The starting design was a 67-residue minibinder set against an RNA polymerase sigma-70 factor from Odoribacteraceae, possibly a single domain of that protein.

Target sequence: MGEKLINRLQRNERAAYMELYDFYFKRLHHFAVNFVFDYDVANDIVQSVFIKLYESISGFSADVNIGAYLCVMVRNRCLNYLRDQNIEDRHKILYLQAAEETETLSWIDDEELIRKIHAVIEKLPEKCREICELRFYKNMKFSEIAAQLAVSENTAKVQVHRAIQKIKETLSTEDVMLIGLLSFFELF

Starting binder sequence: EKEFFLKLQDIKDEDLQDELIHKYVNKGPRGGLEMAEELIKTHPEYREVLEEIRDVFKKMIKLEEKQ

In silico complex, binder last:
């Protein structure tokens, strides 16, 4: 199905809503936690935004960026929460943080980049692939990967470094955000 | 865009905020402008902030026309 997600959402397709929820919920929740510093409040905010999307979906144009809508709504509800908690100076600081987090979320719309990374990882030798899946998909620390796979921590680091070099060889030099992301994983 | 979201904080009615956000996201600054002008007529308690929001959208439209 090469059909836009918005059209499927407007037809009330359950699978479309599950795809949207699976892709965005955890990312939006993490974004909201950085605003409100409360996991349950962040959960309530993100849930309310998905409910509002469901209620409003029939009025959306076919060209809308659903991810942008969700981010804007979550940001606004987080700011409302902080206002209602009478947190004055935190509003300014958290607004600036939210602006930076929104830019990070906008690169998520680059599904082609994510697919390229997945394709490289799928082609790695089995042990290297297992280590990279734990590191990149599960965000495990190298010490945890070493324990789980019965390898040295240094072995896990070397294999992740090799994978990063292979990804860089496969991707265009214009993928600046990928370079930053891969460097982040090497530091942790 | 940041000016718009900052001024929304002066509107306590979350449903009004949602209407402005909905129009802005779906129709851009022109949609936001239309909604703000409508809300000025129907919600005089927010007239001052809604006029500021209207002016923000007018500024955004001018910037788009220069591109």
């Amino acid at each position: 199905m090469g059909e836009k997600l918005i059209n499927r959402l407007q037809r009330n397709e359950r699978a479309a809503y599950m795809e949207l929820y699976d892709f965005y919920f955890k990312r939006l929740h993490h974004f909201a936690v950085n605003f409100v510093f409360d996991y349950d409040v962040a959960n309530d905010i993100v849930q309310s935004v998905f409910i509002k999307l469901y209620e409003s979906i029939s009025g959306f144009s076919a060209d809308v960026n659903i991810g942008a809508y969700l981010c804007v709504m979550v940001r606004n509800r987080c700011l409302n929460y902080l206002r209602d908690q009478n947190i004055e100076d935190r509003h300014k600081i958290l607004y600036l943080q939210a602006a930076e987090e929104t830019e990070t979320l906008s690169w998520i719309d680059d599904e082609e980049l994510i697919r390229k990374i997945h394709a490289v990882i799928e082609k790695l030798p089995e042990k290297c692939r297992e280590i990279c899946e734990l590191r990149f998909y599960k965000n495990m620390k190298f010490s945890e990967i070493a324990a789980q796979l019965a390898v040295s921590e240094n072995t896990a680091k070397v294999q992740v470094h090799r994978a990063i070099q292979k990804i860089k060889e496969t991707l265009s030099t214009e993928d600046v955000m990928l370079i930053g992301l891969l460097s982040f994983f090497e530091l942790f | 865009e940041k000016e718009f979201f900052l001024k929304l904080q002066d509107i306590k009615d979350e449903d009004l905020q949602d209407e402005l956000i909905h129009k802005y996201v779906n129709k851009g600054p022109r949609g936001g402008l239309e909604m703000a002008e409508e809300l000025i007529k129907t919600h005089p308690e927010y007239r001052e902030v809604l006029e500021e929001i209207r002016d923000v959208f007018k500024k955004m439209i001018k910037l788009e026309e220069k591109q």

All structures and changes in binding described here were computed, and none was checked by experiment.

The binder engaged the target mainly through two helices. From the first, Phe5 rested on target Val72, while Gln9 reached target Leu79, Asn80 and Arg83. Nearby, binder Glu1 formed a salt bridge with target Arg75. The second helix presented Glu14, Gln17 and Asp18 to a polar patch made of target Asn76, Arg77 and Asn80. Further along, Ile21 lay against target Val72, Met73 and Asn76, Val25 against target Tyr69, and His22 and Asn26 against the target loop around Phe60. Each candidate was made from, and compared with, the best design so far, called the reference.

F5Y and I21A together gave a far poorer predicted binder than the starting design. Binder Phe5 and Ile21 had both covered target Val72, and the candidate could not be placed reliably on the target. Alanine removes most of the isoleucine side chain and tyrosine adds a polar hydroxyl, so either mutation could have spoiled this hydrophobic contact.

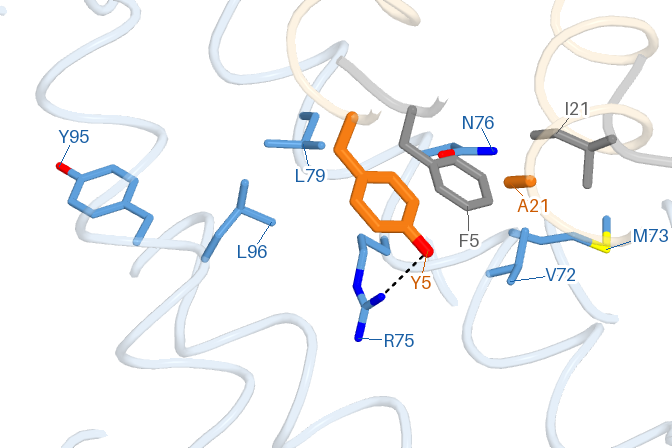
F5Y and I21A near target Val72, Met73 and Asn76, with old side chains in gray, new ones in orange and target residues in blue. These views use one predicted model apiece and draw its polar contacts as dashes; the text counts only contacts that most of the models share.

F5M moved predicted binding upward. Where the phenylalanine had touched only target Val72, methionine also lay against target Arg75 and Asn76. A flexible, unbranched chain probably followed this helix surface better than a rigid ring. The candidate became the reference.

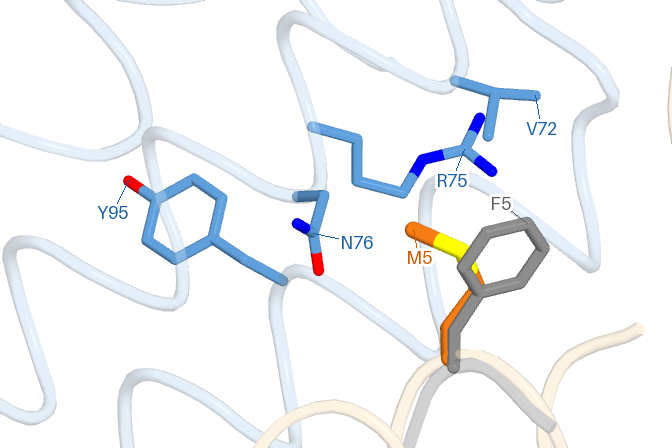
F5M beside target Val72, Arg75, Asn76 and Tyr95.

The candidate with L6V and E14W was modelled as binding far more loosely than the reference. Binder Val6 lost the leucine's contact with target Leu96. Trp14 lay on target Arg77 and Asn80, but without the salt bridge and hydrogen bond that glutamate had made to them. The links from binder Glu1 to target Arg75 and from binder Ile11 to target Arg83 also disappeared. Added bulk apparently did not make up for these losses.

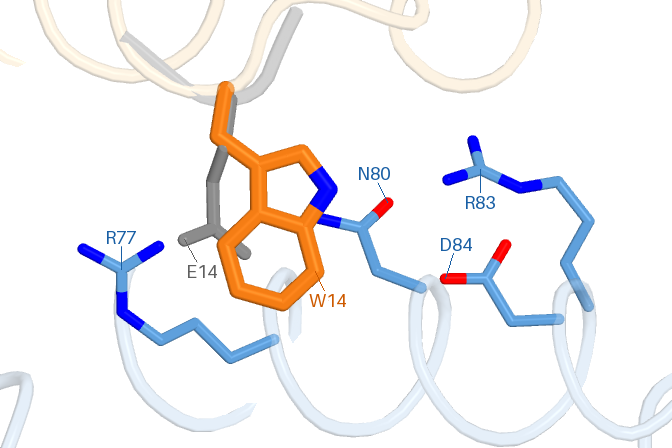
E14W among target Arg77, Asn80, Arg83 and Asp84.

Predicted binding after Q17N was far worse than that of the reference. Binder Gln17 had hydrogen-bonded to both Asn76 and Asn80 of the target, and no dependable bound arrangement emerged with asparagine. The amide is the same but sits one methylene closer to the backbone, which suggested that reach mattered here.

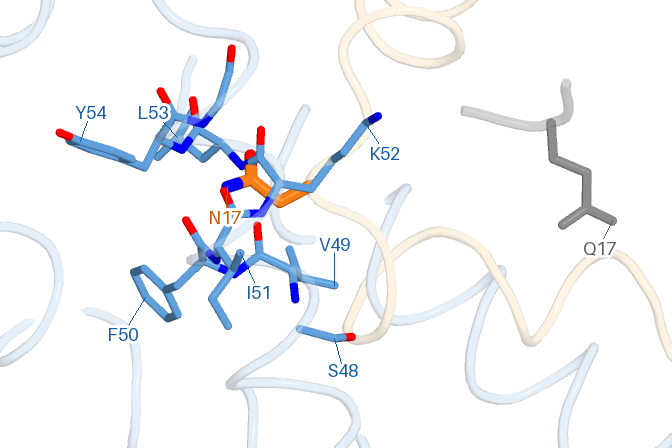
Q17N laid onto the earlier design's pose, with target residues Ser48 through Glu55.

K2N with D18W produced a poorer predicted binder than the reference. Binder Asn2 gave up the lysine's contact with target Glu100. Trp18 stayed on target Lys52 and Met73, reached Ser56 and hydrogen-bonded to Tyr69, but the salt bridge to Arg77 was gone. Elsewhere, binder Gln9 gained a hydrogen bond to the backbone of target Asn80, while binder Glu14 and His22 lost packing against target Arg77 and Gly59, respectively. Weaker engagement of Arg77 may have outweighed the gains, although K2N could also have contributed.

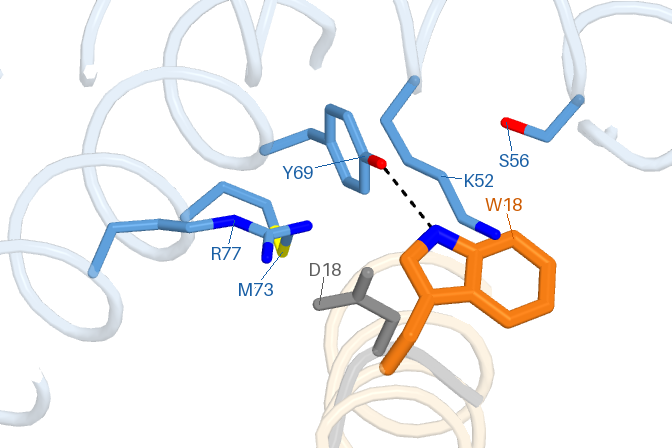
D18W with target Lys52, Ser56, Tyr69, Met73 and Arg77.

For E1M with L6M, the computed direction of binding was upward. Binder Met1 exchanged the salt bridge to target Arg75 for a glancing contact with Val72, and binder Met6 did not keep the leucine's hold on target Leu96. These contacts did not explain the gain. Both mutations were carried forward with F5M.

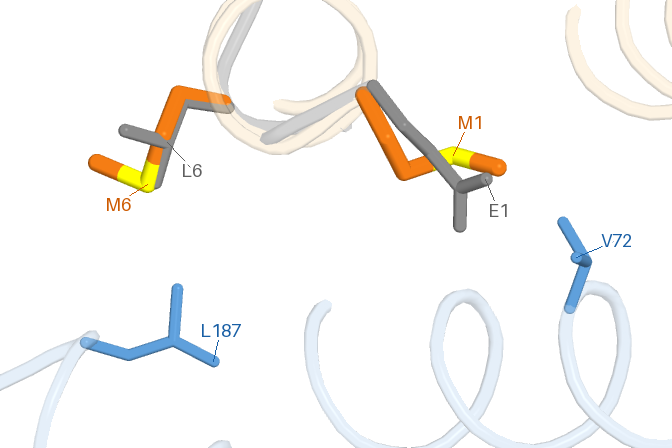
E1M and L6M, with the old binder laid onto the new pose, near target Val72 and Leu187.

M6E with D18E left the binder far looser than the reference in the prediction. Neither methionine nor glutamate at binder position 6 made lasting contact with the target. Glu18 kept target Met73 and Arg77 as partners and formed a salt bridge with target Lys52, against which aspartate had packed. Nothing in these contacts accounted for so large a loss, and the two mutations were not tested separately.

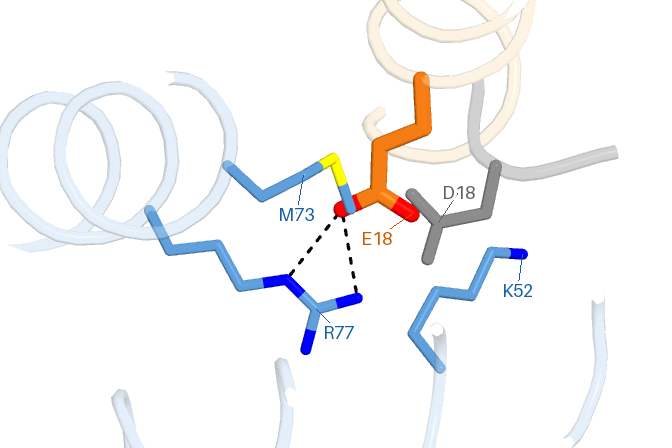
D18E beside target Lys52, Met73 and Arg77.

After L8A and E14Y, computed binding was much worse than that of the reference. Binder Leu8 had only grazed target Asn76 and Arg83, whereas Glu14 had paired with target Arg77 and hydrogen-bonded to Asn80. The candidate had no convincing placement. Tyrosine cannot supply glutamate's charge, but the shortened side chain at position 8 was also a possible cause.

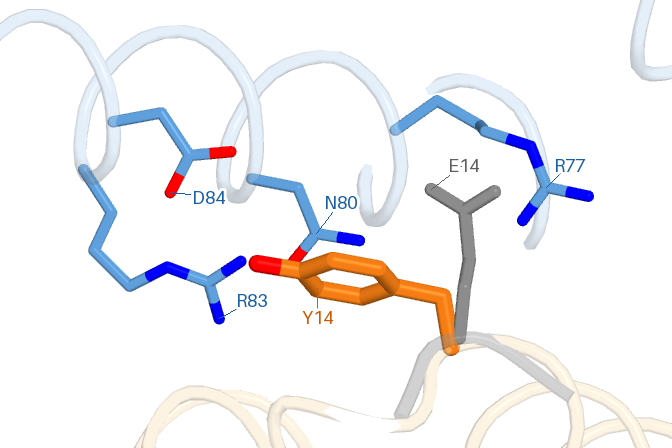
E14Y laid onto the earlier design's pose, with target Arg77, Asn80, Arg83 and Asp84.

L8V and N26R were predicted to make a far poorer binder than the reference. Binder Asn26 had rested on target Phe60 and hydrogen-bonded to the backbone of Ser61, and with the mutations the bound position became uncertain. A long, charged arginine may have fitted that loop badly, and valine at position 8 is less favorable in a helix than leucine.

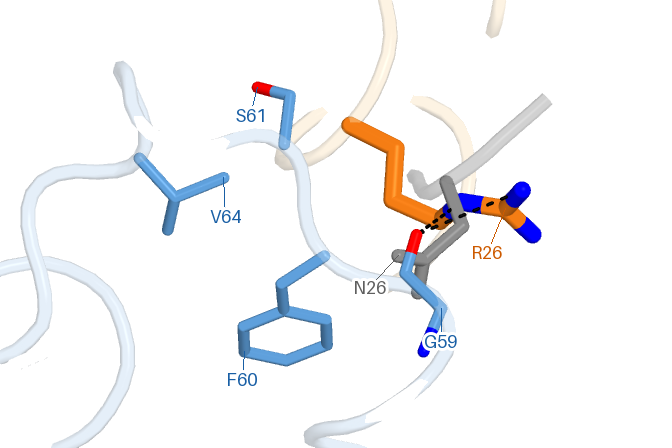
N26R beside target Gly59, Phe60, Ser61 and Val64.

M5Y with Q17M sent predicted binding sharply downward. In the reference, binder Met5 lay along target Val72, Arg75, Asn76 and Leu79, and Gln17 bridged target Asn76 and Asn80. No trustworthy complex was obtained for the candidate. Methionine has roughly glutamine's length but lacks its amide, so those hydrogen bonds were a plausible loss. Tyrosine at position 5 again came with a second mutation, leaving its own effect unknown.

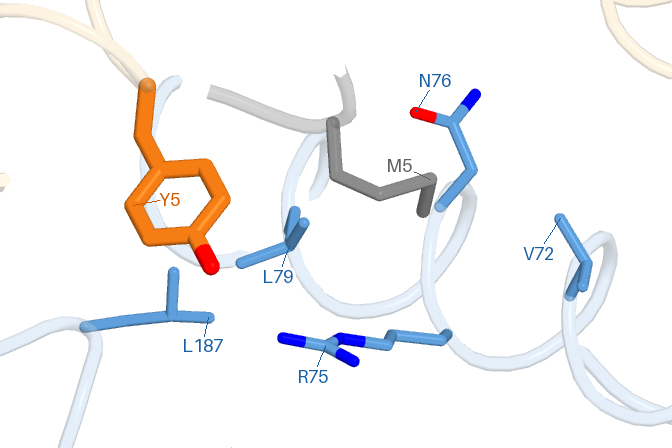
M5Y laid onto the earlier design's pose, with target Val72, Arg75, Asn76 and Leu79.

The candidate with L8A alone was expected to bind far more loosely than the reference. Only the leucine's faint contacts with target Asn76 and Arg83 were lost, seemingly too little to explain the drop. Leu8 may instead have supported the binder's own helices in their binding arrangement. This result also meant that the earlier loss with L8A and E14Y could not be assigned to the tyrosine.

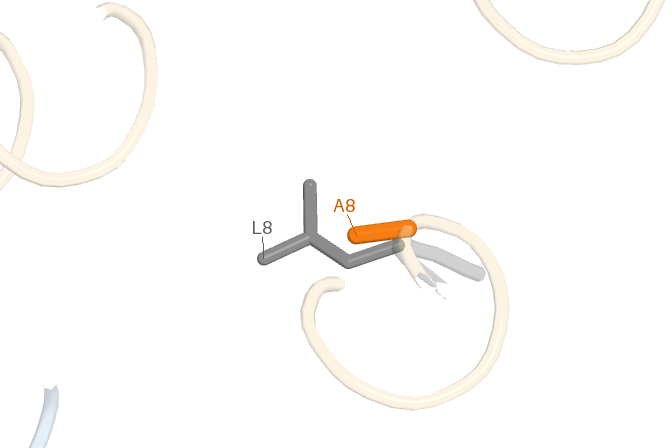
L8A, with the old binder laid onto the new pose and no target residue near enough to draw.

Modelled binding after K12G and E14K was far worse than that of the reference. Glycine removed a binder lysine that had sat near the like charge of target Arg83, but the backbone hydrogen bond from neighboring Ile11 to that arginine vanished too. Binder Lys14 merely leaned on target Asn80, without glutamate's salt bridge or hydrogen bond. Reversing the charge beside target Arg77 was a likely cost, and glycine may also have loosened the binder loop.

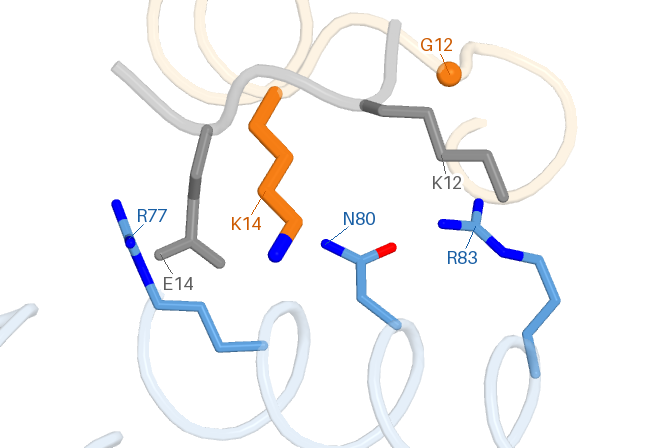
K12G and E14K near target Arg77, Asn80 and Arg83.

N26F on its own gave a much poorer predicted binder than the reference. Phenylalanine still touched target Phe60 but could not reproduce the asparagine's hydrogen bond to the backbone of target Ser61. The exposed backbone of this loop appeared to need a polar partner, for which an aromatic contact was no substitute.

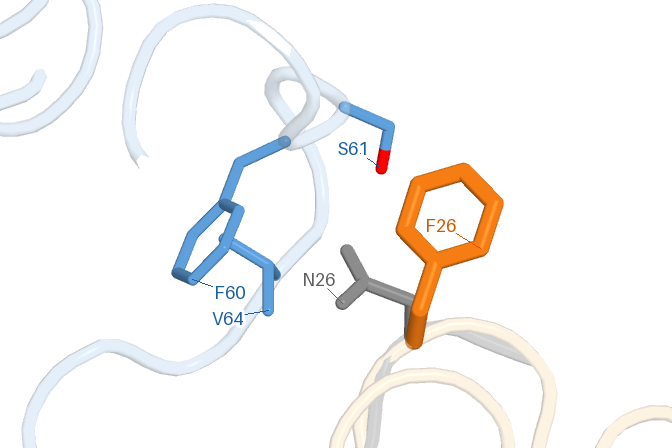
N26F, with the old binder laid onto the new pose, beside target Phe60, Ser61 and Val64.

H22K with K23E shifted predicted binding upward. Binder Lys22 kept the histidine's contact with target Phe60 but not that with Gly59, and position 23 had no persistent target contact before or after. The contacts offered no clear reason for the improvement. Lysine's greater tendency to form a helix, or the altered surface charge, might have helped, but neither mutation was isolated. Both entered the reference.

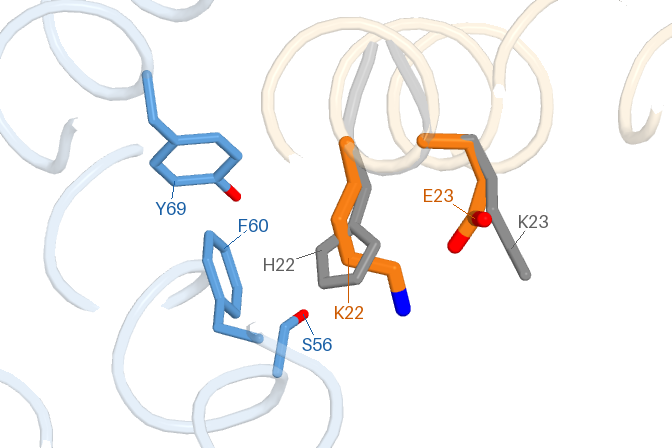
H22K and K23E, with the old binder laid onto the new pose, near target Ser56, Phe60 and Tyr69.

With M5P and M6L, the binder was modelled as looser than the reference. Binder Pro5 lost methionine's broad contact with target Val72, Arg75, Asn76 and Leu79 and only brushed target Phe188. The binder shifted, bringing its Leu6 onto target Leu79, its Leu8 onto target Phe184, and its Ile53 and Val56 onto target Phe188. Proline is short and can distort a helix, and the new contacts apparently did not compensate for those lost.

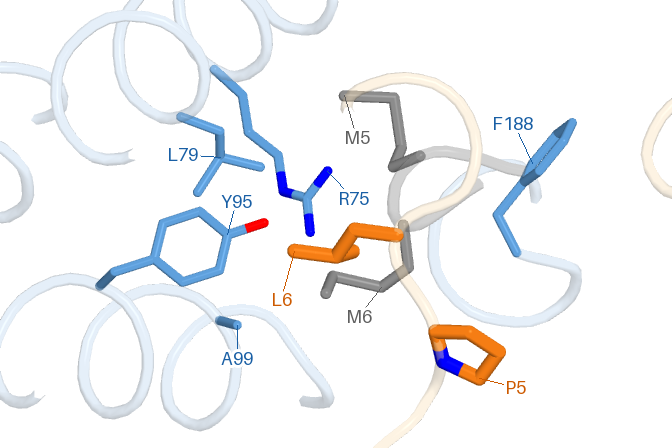
M5P and M6L, with the old binder laid onto the new pose, near target Arg75, Leu79 and Phe188.

Binding after I21M was computed to be far worse than that of the reference. Methionine met the same target residues as isoleucine, namely Val72, Met73 and Asn76. However, binder Lys2 lost its contact with target Gln97, and binder Asn26 lost its hydrogen bond to target Ser61. The branched, less flexible isoleucine may have seated the helix in a way that hydrophobicity alone could not.

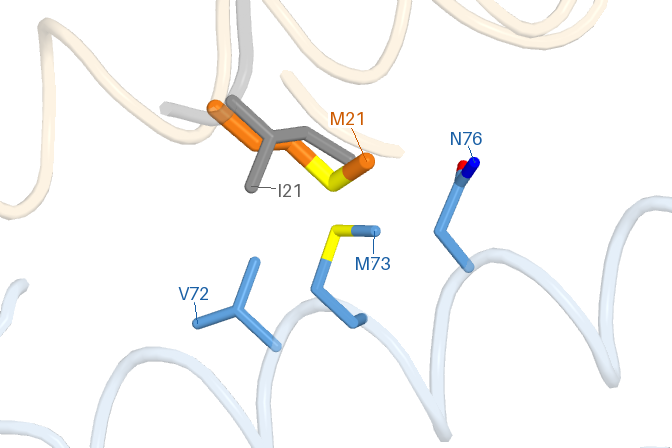
I21M against target Val72, Met73 and Asn76.

D18Y and V25M yielded a far poorer predicted binder than the reference. Binder Asp18 had formed salt bridges with both Lys52 and Arg77 of the target, and Val25 had rested on target Tyr69. The candidate could not be positioned with confidence. Loss of the acid between two basic residues and crowding by two larger side chains were both plausible causes.

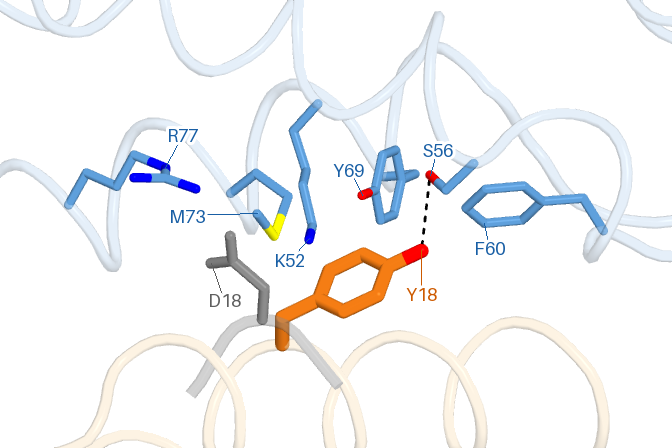
D18Y among target Lys52, Tyr69, Met73 and Arg77.

Q9L moved predicted binding downward. Leucine preserved the contact with target Leu79 and the backbone hydrogen bond to target Arg83, but lost glutamine's hydrogen bond to target Asn80. That bond probably contributed to the interface, and the retained contacts may have limited the damage.

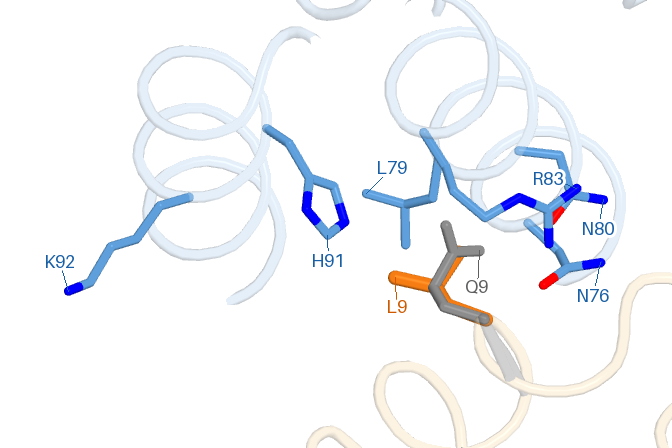
Q9L beside target Asn76, Leu79, Asn80 and Arg83.

The best design overall carried E1M, F5M, L6M, H22K and K23E. It was predicted to bind far better than the starting design, and its interface was modelled with confidence.

Final binder sequence: MKEFMMKLQDIKDEDLQDELIKEYVNKGPRGGLEMAEELIKTHPEYREVLEEIRDVFKKMIKLEEKQ

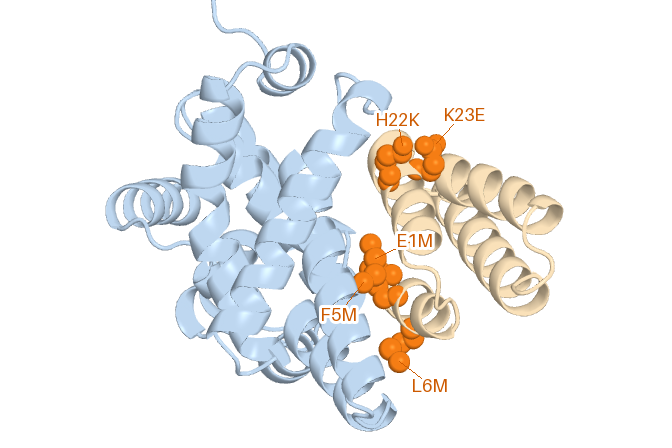
The whole final complex, with the target in pale blue, the binder in pale orange and side chains that differ from the start as orange spheres.

Taken together, the predictions favored a binder that met the target's basic residues with acids: Glu14 against target Arg77, Asp15 against target Lys52, and Asp18 against both. They also favored well-placed amides, with Gln9 and Gln17 hydrogen-bonding to target Asn80, Gln17 also reaching target Asn76, and Asn26 meeting the target backbone at Gly59 and Ser61. The preferred hydrophobic contacts were a flexible methionine at binder position 5, lying along the target helix from Val72 to Leu79, and a branched isoleucine at position 21 over target Val72 and Met73. Binder Lys22 on target Phe60 and Val25 on target Tyr69 extended this face, and Leu8 mattered despite scarcely reaching the target.

The clearest changes to avoid, each predicted to weaken binding on its own, were shortening Gln17, making Gln9 or Asn26 hydrophobic, trimming Leu8 to alanine and replacing Ile21 with methionine. Every candidate that altered Glu14 or Asp18 also fared worse, though always alongside a second mutation. The predicted gains came at the binder's amino-terminal end and from the paired change at positions 22 and 23, with the central acids, amides and isoleucine left intact.